User: How can a small helical protein grip a surface made largely of loops, where oily side chains lie among exposed backbone groups and charges? My target is a thioredoxin domain-containing protein from a diatom (Bacillariophyta), and I have an 86-residue minibinder against it.

Target sequence: MVVPAIKPGEVVHCSSEEDYFEILQLAGDKLVVVDCFAEWCPPCKAIAPVFEAFARQHPQVVFLKVDVDHVPTIKSILSVWAMPTFAFVKHGSKVGSFVGAKESMLKYGIENDGNVGICSSCAIM

Starting binder: DVMRIISLIDKVADVMEKHGLRGFDKDALKEVLSKLSTDRERIELLINLKNVVESFIEAYKKNPKIVKDLKIVKKEIEALIKLLAQ

Here is the predicted structure of the unmutated complex.
Amino acid sequence: MVVPAIKPGEVVHCSSEEDYFEILQLAGDKLVVVDCFAEWCPPCKAIAPVFEAFARQHPQVVFLKVDVDHVPTIKSILSVWAMPTFAFVKHGSKVGSFVGAKESMLKYGIENDGNVGICSSCAIM
Amino acid sequence: DVMRIISLIDKVADVMEKHGLRGFDKDALKEVLSKLSTDRERIELLINLKNVVESFIEAYKKNPKIVKDLKIVKKEIEALIKLLAQ
């Protein structure tokens, strides 16, 4: 399968392990935000529009969606134990992650180049 | 305190199973827990567990039976976070 081109401001949909790694390579120096989701997951559906809006707002960041039911290798690589999981990747290496449909943590991670930790304002909320 | 976290993981899984909810892999989470060595890492894990529970509370907000059970486990997670952060 031909890997979809990265289009600034649009979410990239990953359909295979090969797509995942090719997209990470094509991203170069850009931050990649990975939304690990499943079609049956209501919290995943709830945050999907927020993820798309952030993609439009940050065209310098690559936004990638991975259906972990179709790409279980990525579930293992990113240590996914609940959906949705958001991973922040730079130069092919995970630099941060968090779990749950939390818009504030997503915003924080994007604004801090993927360096999520205990976000005190996010945790309080 | 690892044992308290394991107990909370099992309680979350029990609520999910009781209501037929999917999206929580307790065995994968226990594996992650086994690799942690600091209270900071364990607090981060508990915050993520709370985030998952909160996400499900919002997603199922029109089902009071699900929300009731999830809120009970959420309070227990919050209590353990406070205990470890002292």

Model: It has to cover the oily parts while giving the polar groups it buries new partners. All structures and outcomes here are computed from modelled interfaces, not measured.

At the start, a binder loop hydrogen-bonds to the backbone of target W81 and M83, and helix 2 leans on W81. Helix 3 runs past target V99, A101 and K102 to the prolines P42 and P43.

User: Each variant alters the current lead, initially the starting binder. What is the verdict on A59->R: tighter, looser or the same?

Model: Looser, by prediction. The alanine in helix 3 rests against target P42 and P43, while arginine keeps only P42. The binder shifts, G23 loses its backbone hydrogen bond to target M83, and N48 lets go of target V99. The long, charged side chain probably fits poorly against the proline rings.

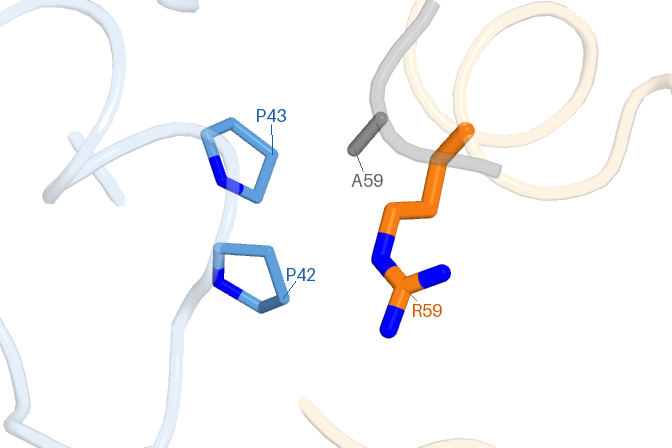
A59->R beside target P42 and P43, with the old side chain gray, the new one orange and target residues blue. Throughout, dashed lines are the polar contacts of just the one model drawn; the text counts only contacts that most of the models share.

User: Does E44->M damage binding?

Model: No, predicted binding is stable. The glutamate in helix 3 only grazes target G117. Methionine makes a hydrophobic contact with target I118, but without evident benefit.

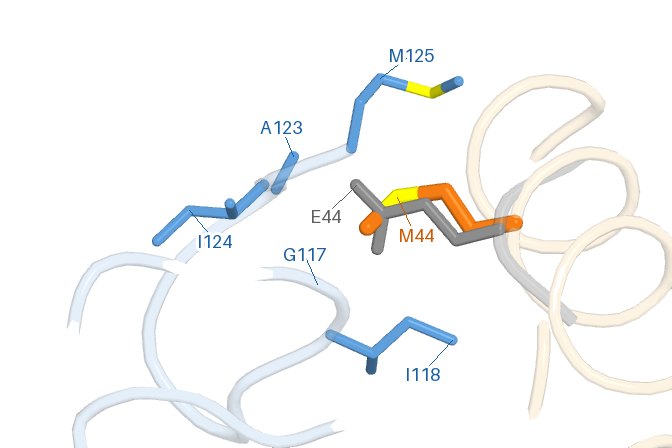
E44->M with target G117, I118, A123, I124 and M125.

User: Would E44->V strengthen the grip?

Model: No, it is expected to stay roughly where it was. Valine touches target I118 and M125. Since charged, flexible and branched side chains all fare alike, binder position 44 seems to contribute little.

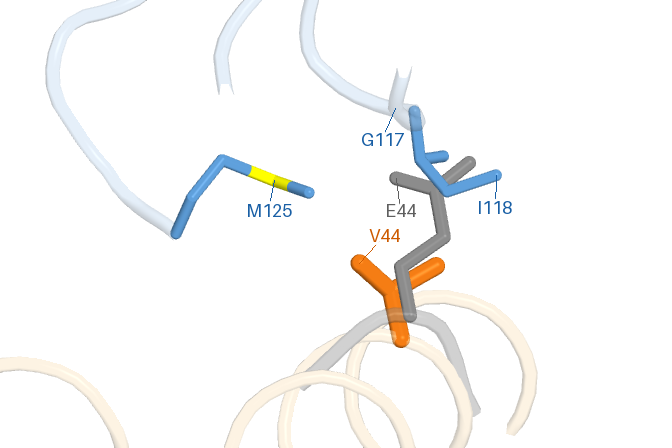
E44->V with target G117, I118 and M125.

User: What is your verdict on L29->M/E44->L/N51->V?

Model: Looser in the model. Binder M29 stays against target W81, L44 brushes target C119, and V51 touches target K102 as the asparagine did. Binder L45 gains contact with W81, but N48 loses its hydrogen bond to the target V99 backbone. That loss may matter, though no single substitution can be blamed.

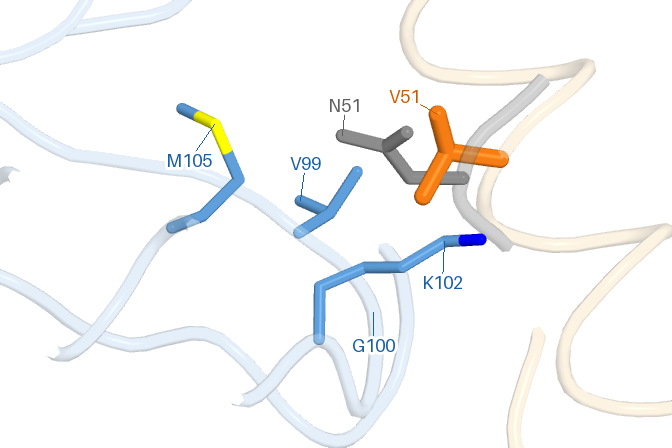
N51->V with target V99, G100, K102 and M105.

User: Assess whether A28->Y/S55->Y/F56->I harms binding.

Model: It does; predicted binding suffers badly, and no reliable bound arrangement emerges. In the lead, A28 touches target W81, S55 and F56 meet target P43, and S55 hydrogen-bonds to the target A101 backbone. Tyrosines may overcrowd the spaces that alanine and serine fill, but there are no trustworthy new contacts to check this against.

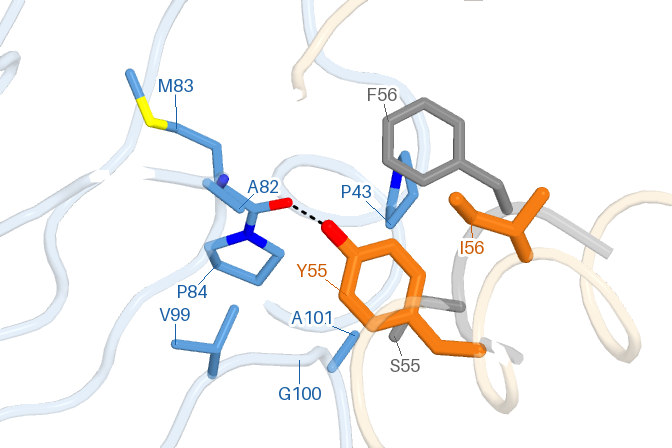
S55->Y/F56->I with target P43, A82, M83, V99 and A101.

User: Would L29->A give a firmer hold?

Model: Yes, it strengthens predicted binding and becomes the current lead. Alanine in helix 2 still touches target W81, and binder V32 and L49 now reach that tryptophan too. Removing the leucine may let the surrounding side chains settle around the large, flat ring.

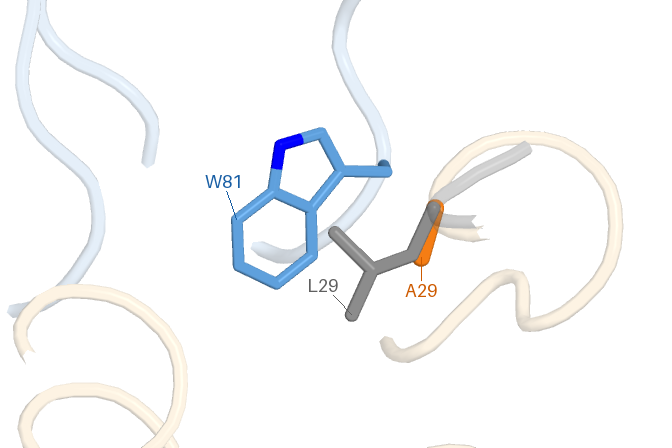
L29->A beside target W81.

User: Tighter, looser or the same with A29->N/K50->M/A59->L?

Model: Much looser, as modelled. Binder N29 keeps target W81, L59 keeps the target prolines, and M50 skims target I124 where the lysine had no steady partner. Binder N48 gains target F98, but V52 loses target A82 and Y60 loses target P42. A polar amide against tryptophan or extra bulk against the prolines could each be responsible.

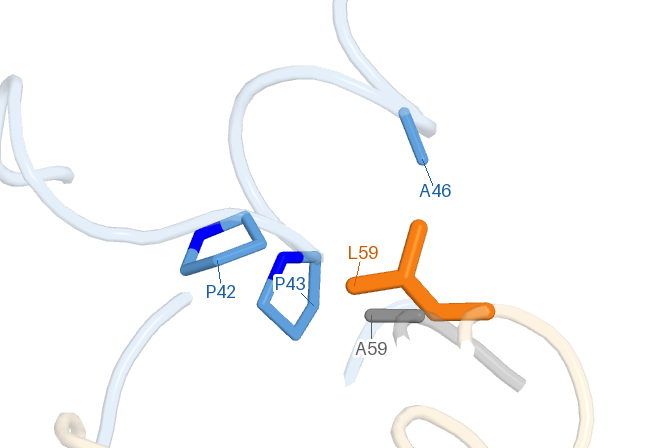
A59->L with target P42, P43 and A46.

User: Is G23->K/E44->A/L45->F damaging?

Model: No, computed binding holds steady. In the binder loop, K23 preserves the backbone hydrogen bond to target M83, touches target A38, C41 and M83, and forms a salt bridge with target D69. In helix 3, A44 meets target I118 and F45 lies more fully against target W81. The added contacts bring no net gain, so the lead stays.

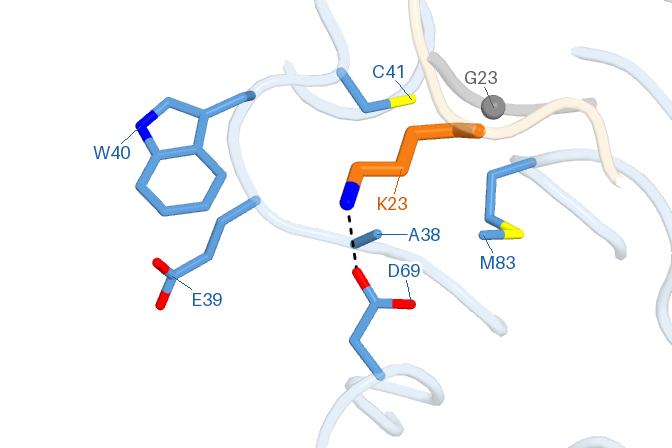
G23->K with target A38, C41, D69 and M83.

User: Would S55->I/A59->S/E78->D improve the grip?

Model: No, it is predicted to weaken greatly. Binder I55 touches target P43 and G100, but lacks serine's hydroxyl, and the bond to target A101 disappears. Binder S59 only grazes P43, while F56 and Y60 lose their proline contacts. A new hydrogen bond from binder N51 to target K102 does not compensate. Binder position 78 has no steady contact either way, so suspicion falls on the helix 3 pair.

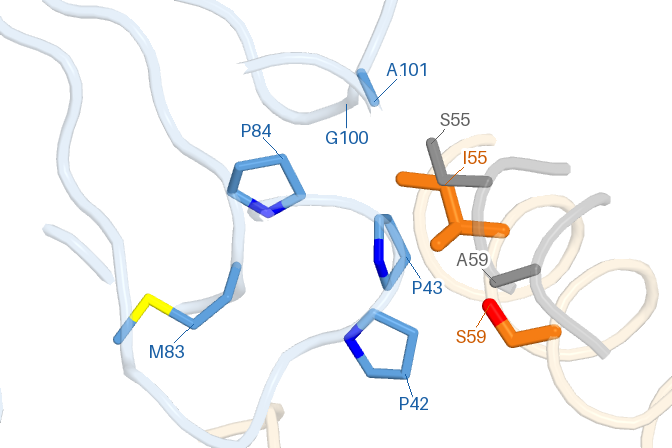
S55->I/A59->S with target P42, P43, G100 and A101.

User: Give a verdict on A29->F/I47->M/L49->W.

Model: The same, by prediction. Binder F29 and W49 both keep contact with target W81, and M47 newly reaches target I118. Large aromatic rings can evidently be accommodated here in this combination, so the earlier gain from alanine is no simple rule that smaller is better.

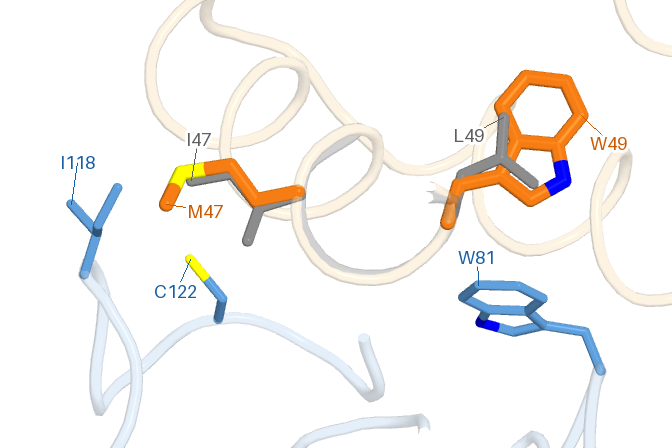
I47->M/L49->W with target W81, I118 and C122.

User: Does R40->P hurt binding?

Model: It doesn't; modelled binding is stable. The binder's arginine touches target I118, and proline gives that up, so the contact looks dispensable. Proline often disrupts helices, but this position lies near the start of helix 3, where it is more easily tolerated.

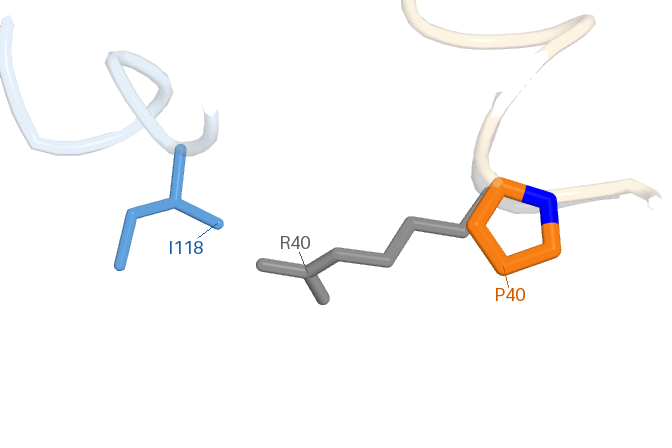
R40->P near target I118.

User: Would F24->Q/I47->V/E54->Q tighten the hold?

Model: No, the predicted hold weakens. The loop's phenylalanine lay against target W81, whereas glutamine only brushes W81 and A82. Neutral Q54 loses the glutamate's salt bridge to target K102, and binder V52 slips off W81. Binder position 47 has no steady partner before or after. The lost aromatic contact and charge pair are both plausible causes.

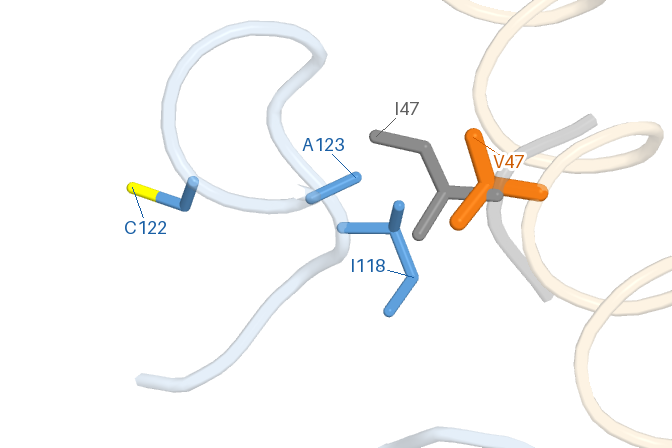
I47->V near target I118, C122 and A123.

User: Where does R40->A/L45->F/K65->D land?

Model: About level with the current lead in the predictions. Binder A40 drops target I118, F45 makes fuller contact with target W81 than leucine did, and position 65 in helix 4 still has no steady partner. Again, more contact with the tryptophan from position 45 comes with no overall gain.

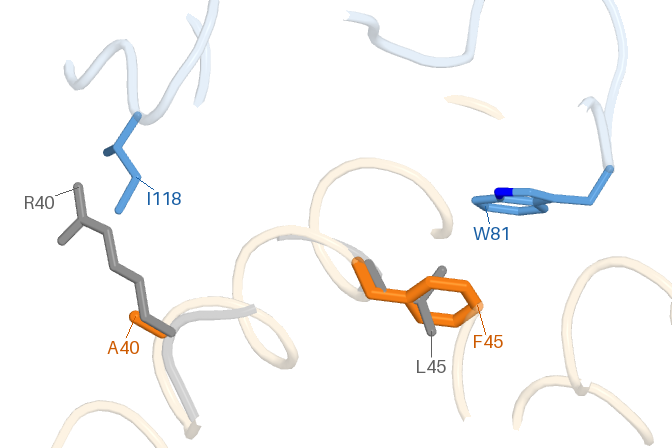
L45->F/R40->A with target W81 and I118.

User: Assess whether L8->A/R40->P/V52->F damages binding.

Model: It doesn't; predicted binding improves, and this becomes the current lead. In helix 3, F52 gives up valine's contact with target W81 but keeps target A82 and V99, and binder N48 gains target F98. Neither A8 in helix 1 nor P40 steadily touches the target. R40->P was neutral alone, and the ring may fill the space by A82 and V99 better, but an indirect effect of L8->A cannot be excluded.

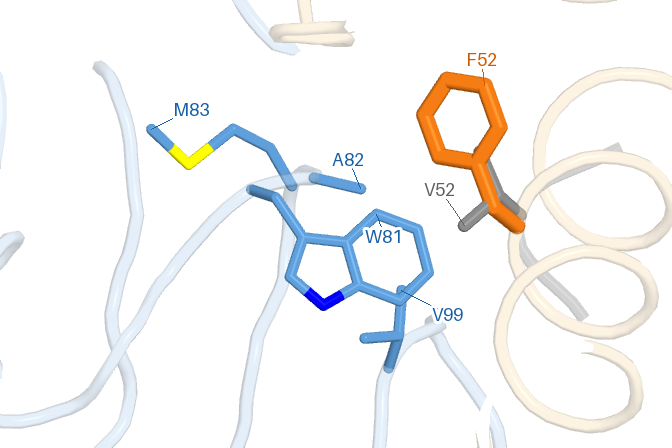
V52->F with target W81, A82, M83 and V99.

User: Would V32->Y strengthen binding?

Model: No, the computed grip stays roughly as it was. Tyrosine in helix 2 retains target W81 and extends to target S79, while binder F24 picks up target A82. There seems to be room for the ring, but little reward.

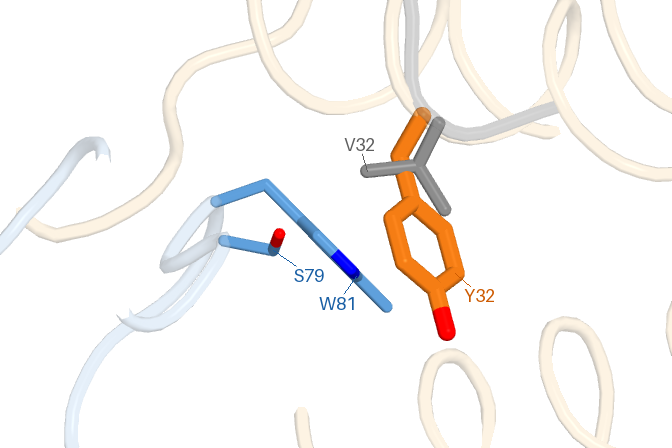
V32->Y with target S79 and W81.

User: And the verdict on D25->N?

Model: The same, as modelled. Removing this loop residue's charge breaks its salt bridge with target K75, but asparagine keeps both the contact and the backbone hydrogen bond with target W81. The charge pair appears optional, perhaps because water competes well for both partners.

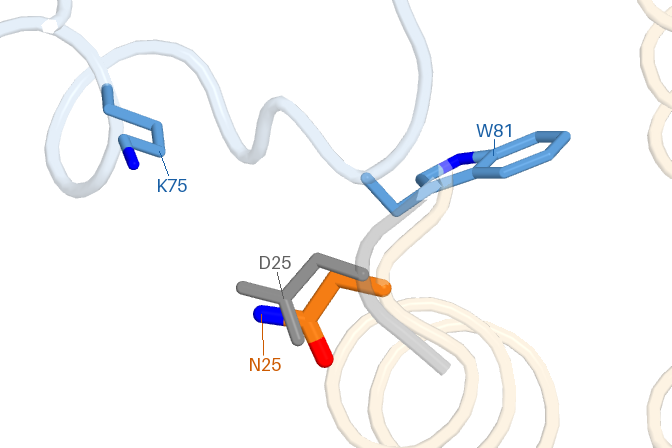
D25->N with target K75 and W81.

User: Does I5->V/F52->H/F56->Y impair binding?

Model: No, it is expected to hold steady. Binder H52 keeps target A82 but loses V99, Y56 covers target P43 as phenylalanine did, and position 5 makes no steady contact. Both interface positions retain flat rings, which may be enough even with added polarity.

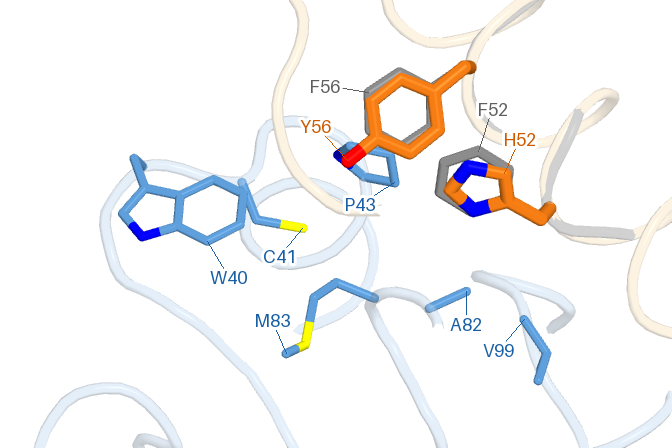
F52->H/F56->Y with target W40, P43, A82, M83 and V99.

User: Would Y60->W grip the target more firmly?

Model: No, predicted binding is about unchanged. Tryptophan lies against target P42 just as tyrosine does in helix 3. Aromatic faces generally pair well with proline rings, and the smaller one seems sufficient.

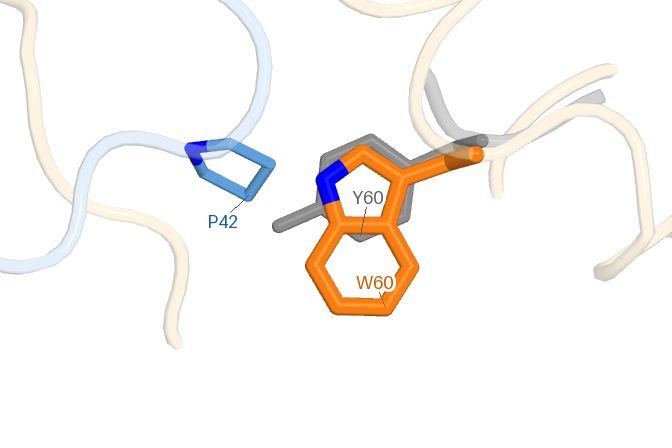
Y60->W beside target P42.

User: Tighter, looser or the same with N48->D/N51->H/A59->R?

Model: Far looser, by prediction. Binder D48 keeps target W81, F98 and V99, including the hydrogen bond to the V99 backbone. Binder H51 loses asparagine's own bond to that backbone, though it touches target K102 and M105. Binder R59 still meets the target prolines. The contacts explain little of so large a drop. Burying new charges may be costly, and A59->R was already unfavorable alone in the starting binder.

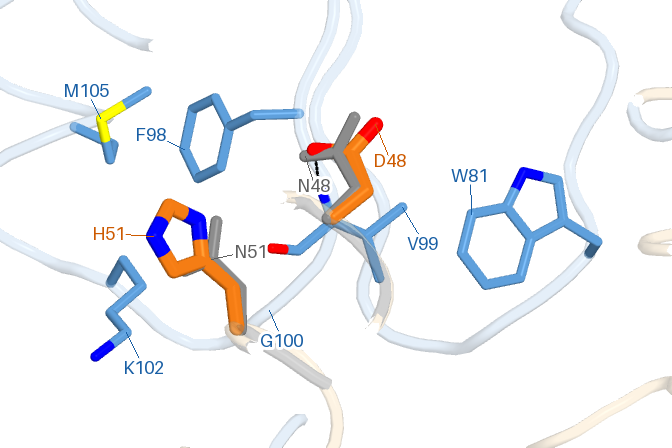
N48->D/N51->H with target W81, F98, V99, K102 and M105.

User: Which design is best overall?

Model: The one carrying L8->A/L29->A/R40->P/V52->F. It is predicted to bind far better than the starting binder, with a confidently modelled interface.

Final binder: DVMRIISAIDKVADVMEKHGLRGFDKDAAKEVLSKLSTDPERIELLINLKNFVESFIEAYKKNPKIVKDLKIVKKEIEALIKLLAQ

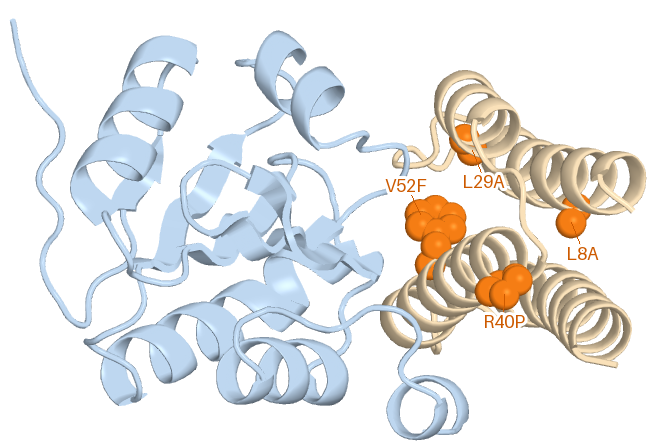
The whole final complex, with the target pale blue, the binder pale orange and side chains that differ from the start shown as orange spheres.

User: So what does this target want from a binder?

Model: The predictions favor a nonpolar cradle around target W81, made by binder F24, A28, A29, V32 and L49. Alanine in place of leucine at 29 is the one substitution that helps on its own, and enlarging side chains around the tryptophan brings no gain. Beside it, a ring at binder position 52 suits target A82 and V99, though its benefit is never isolated.

The favored design also satisfies the target's exposed backbone. Binder G23 and D25 pair with target M83 and W81 through their own backbone, which survives side-chain changes. The small polar residues N48 and N51 bond to target V99, and S55 to target A101, while binder E54 pairs with target K102. Variants replacing any of those four fare worse, although always with other substitutions alongside.

At target P42 and P43, the predictions favor alanine at binder position 59, flanked by aromatic rings at 56 and 60. Avoid arginine at 59, and be wary of any other replacement there or of bulk at 55. Extra contacts around target I118 and salt bridges to target D69 or K75 offer little predicted benefit.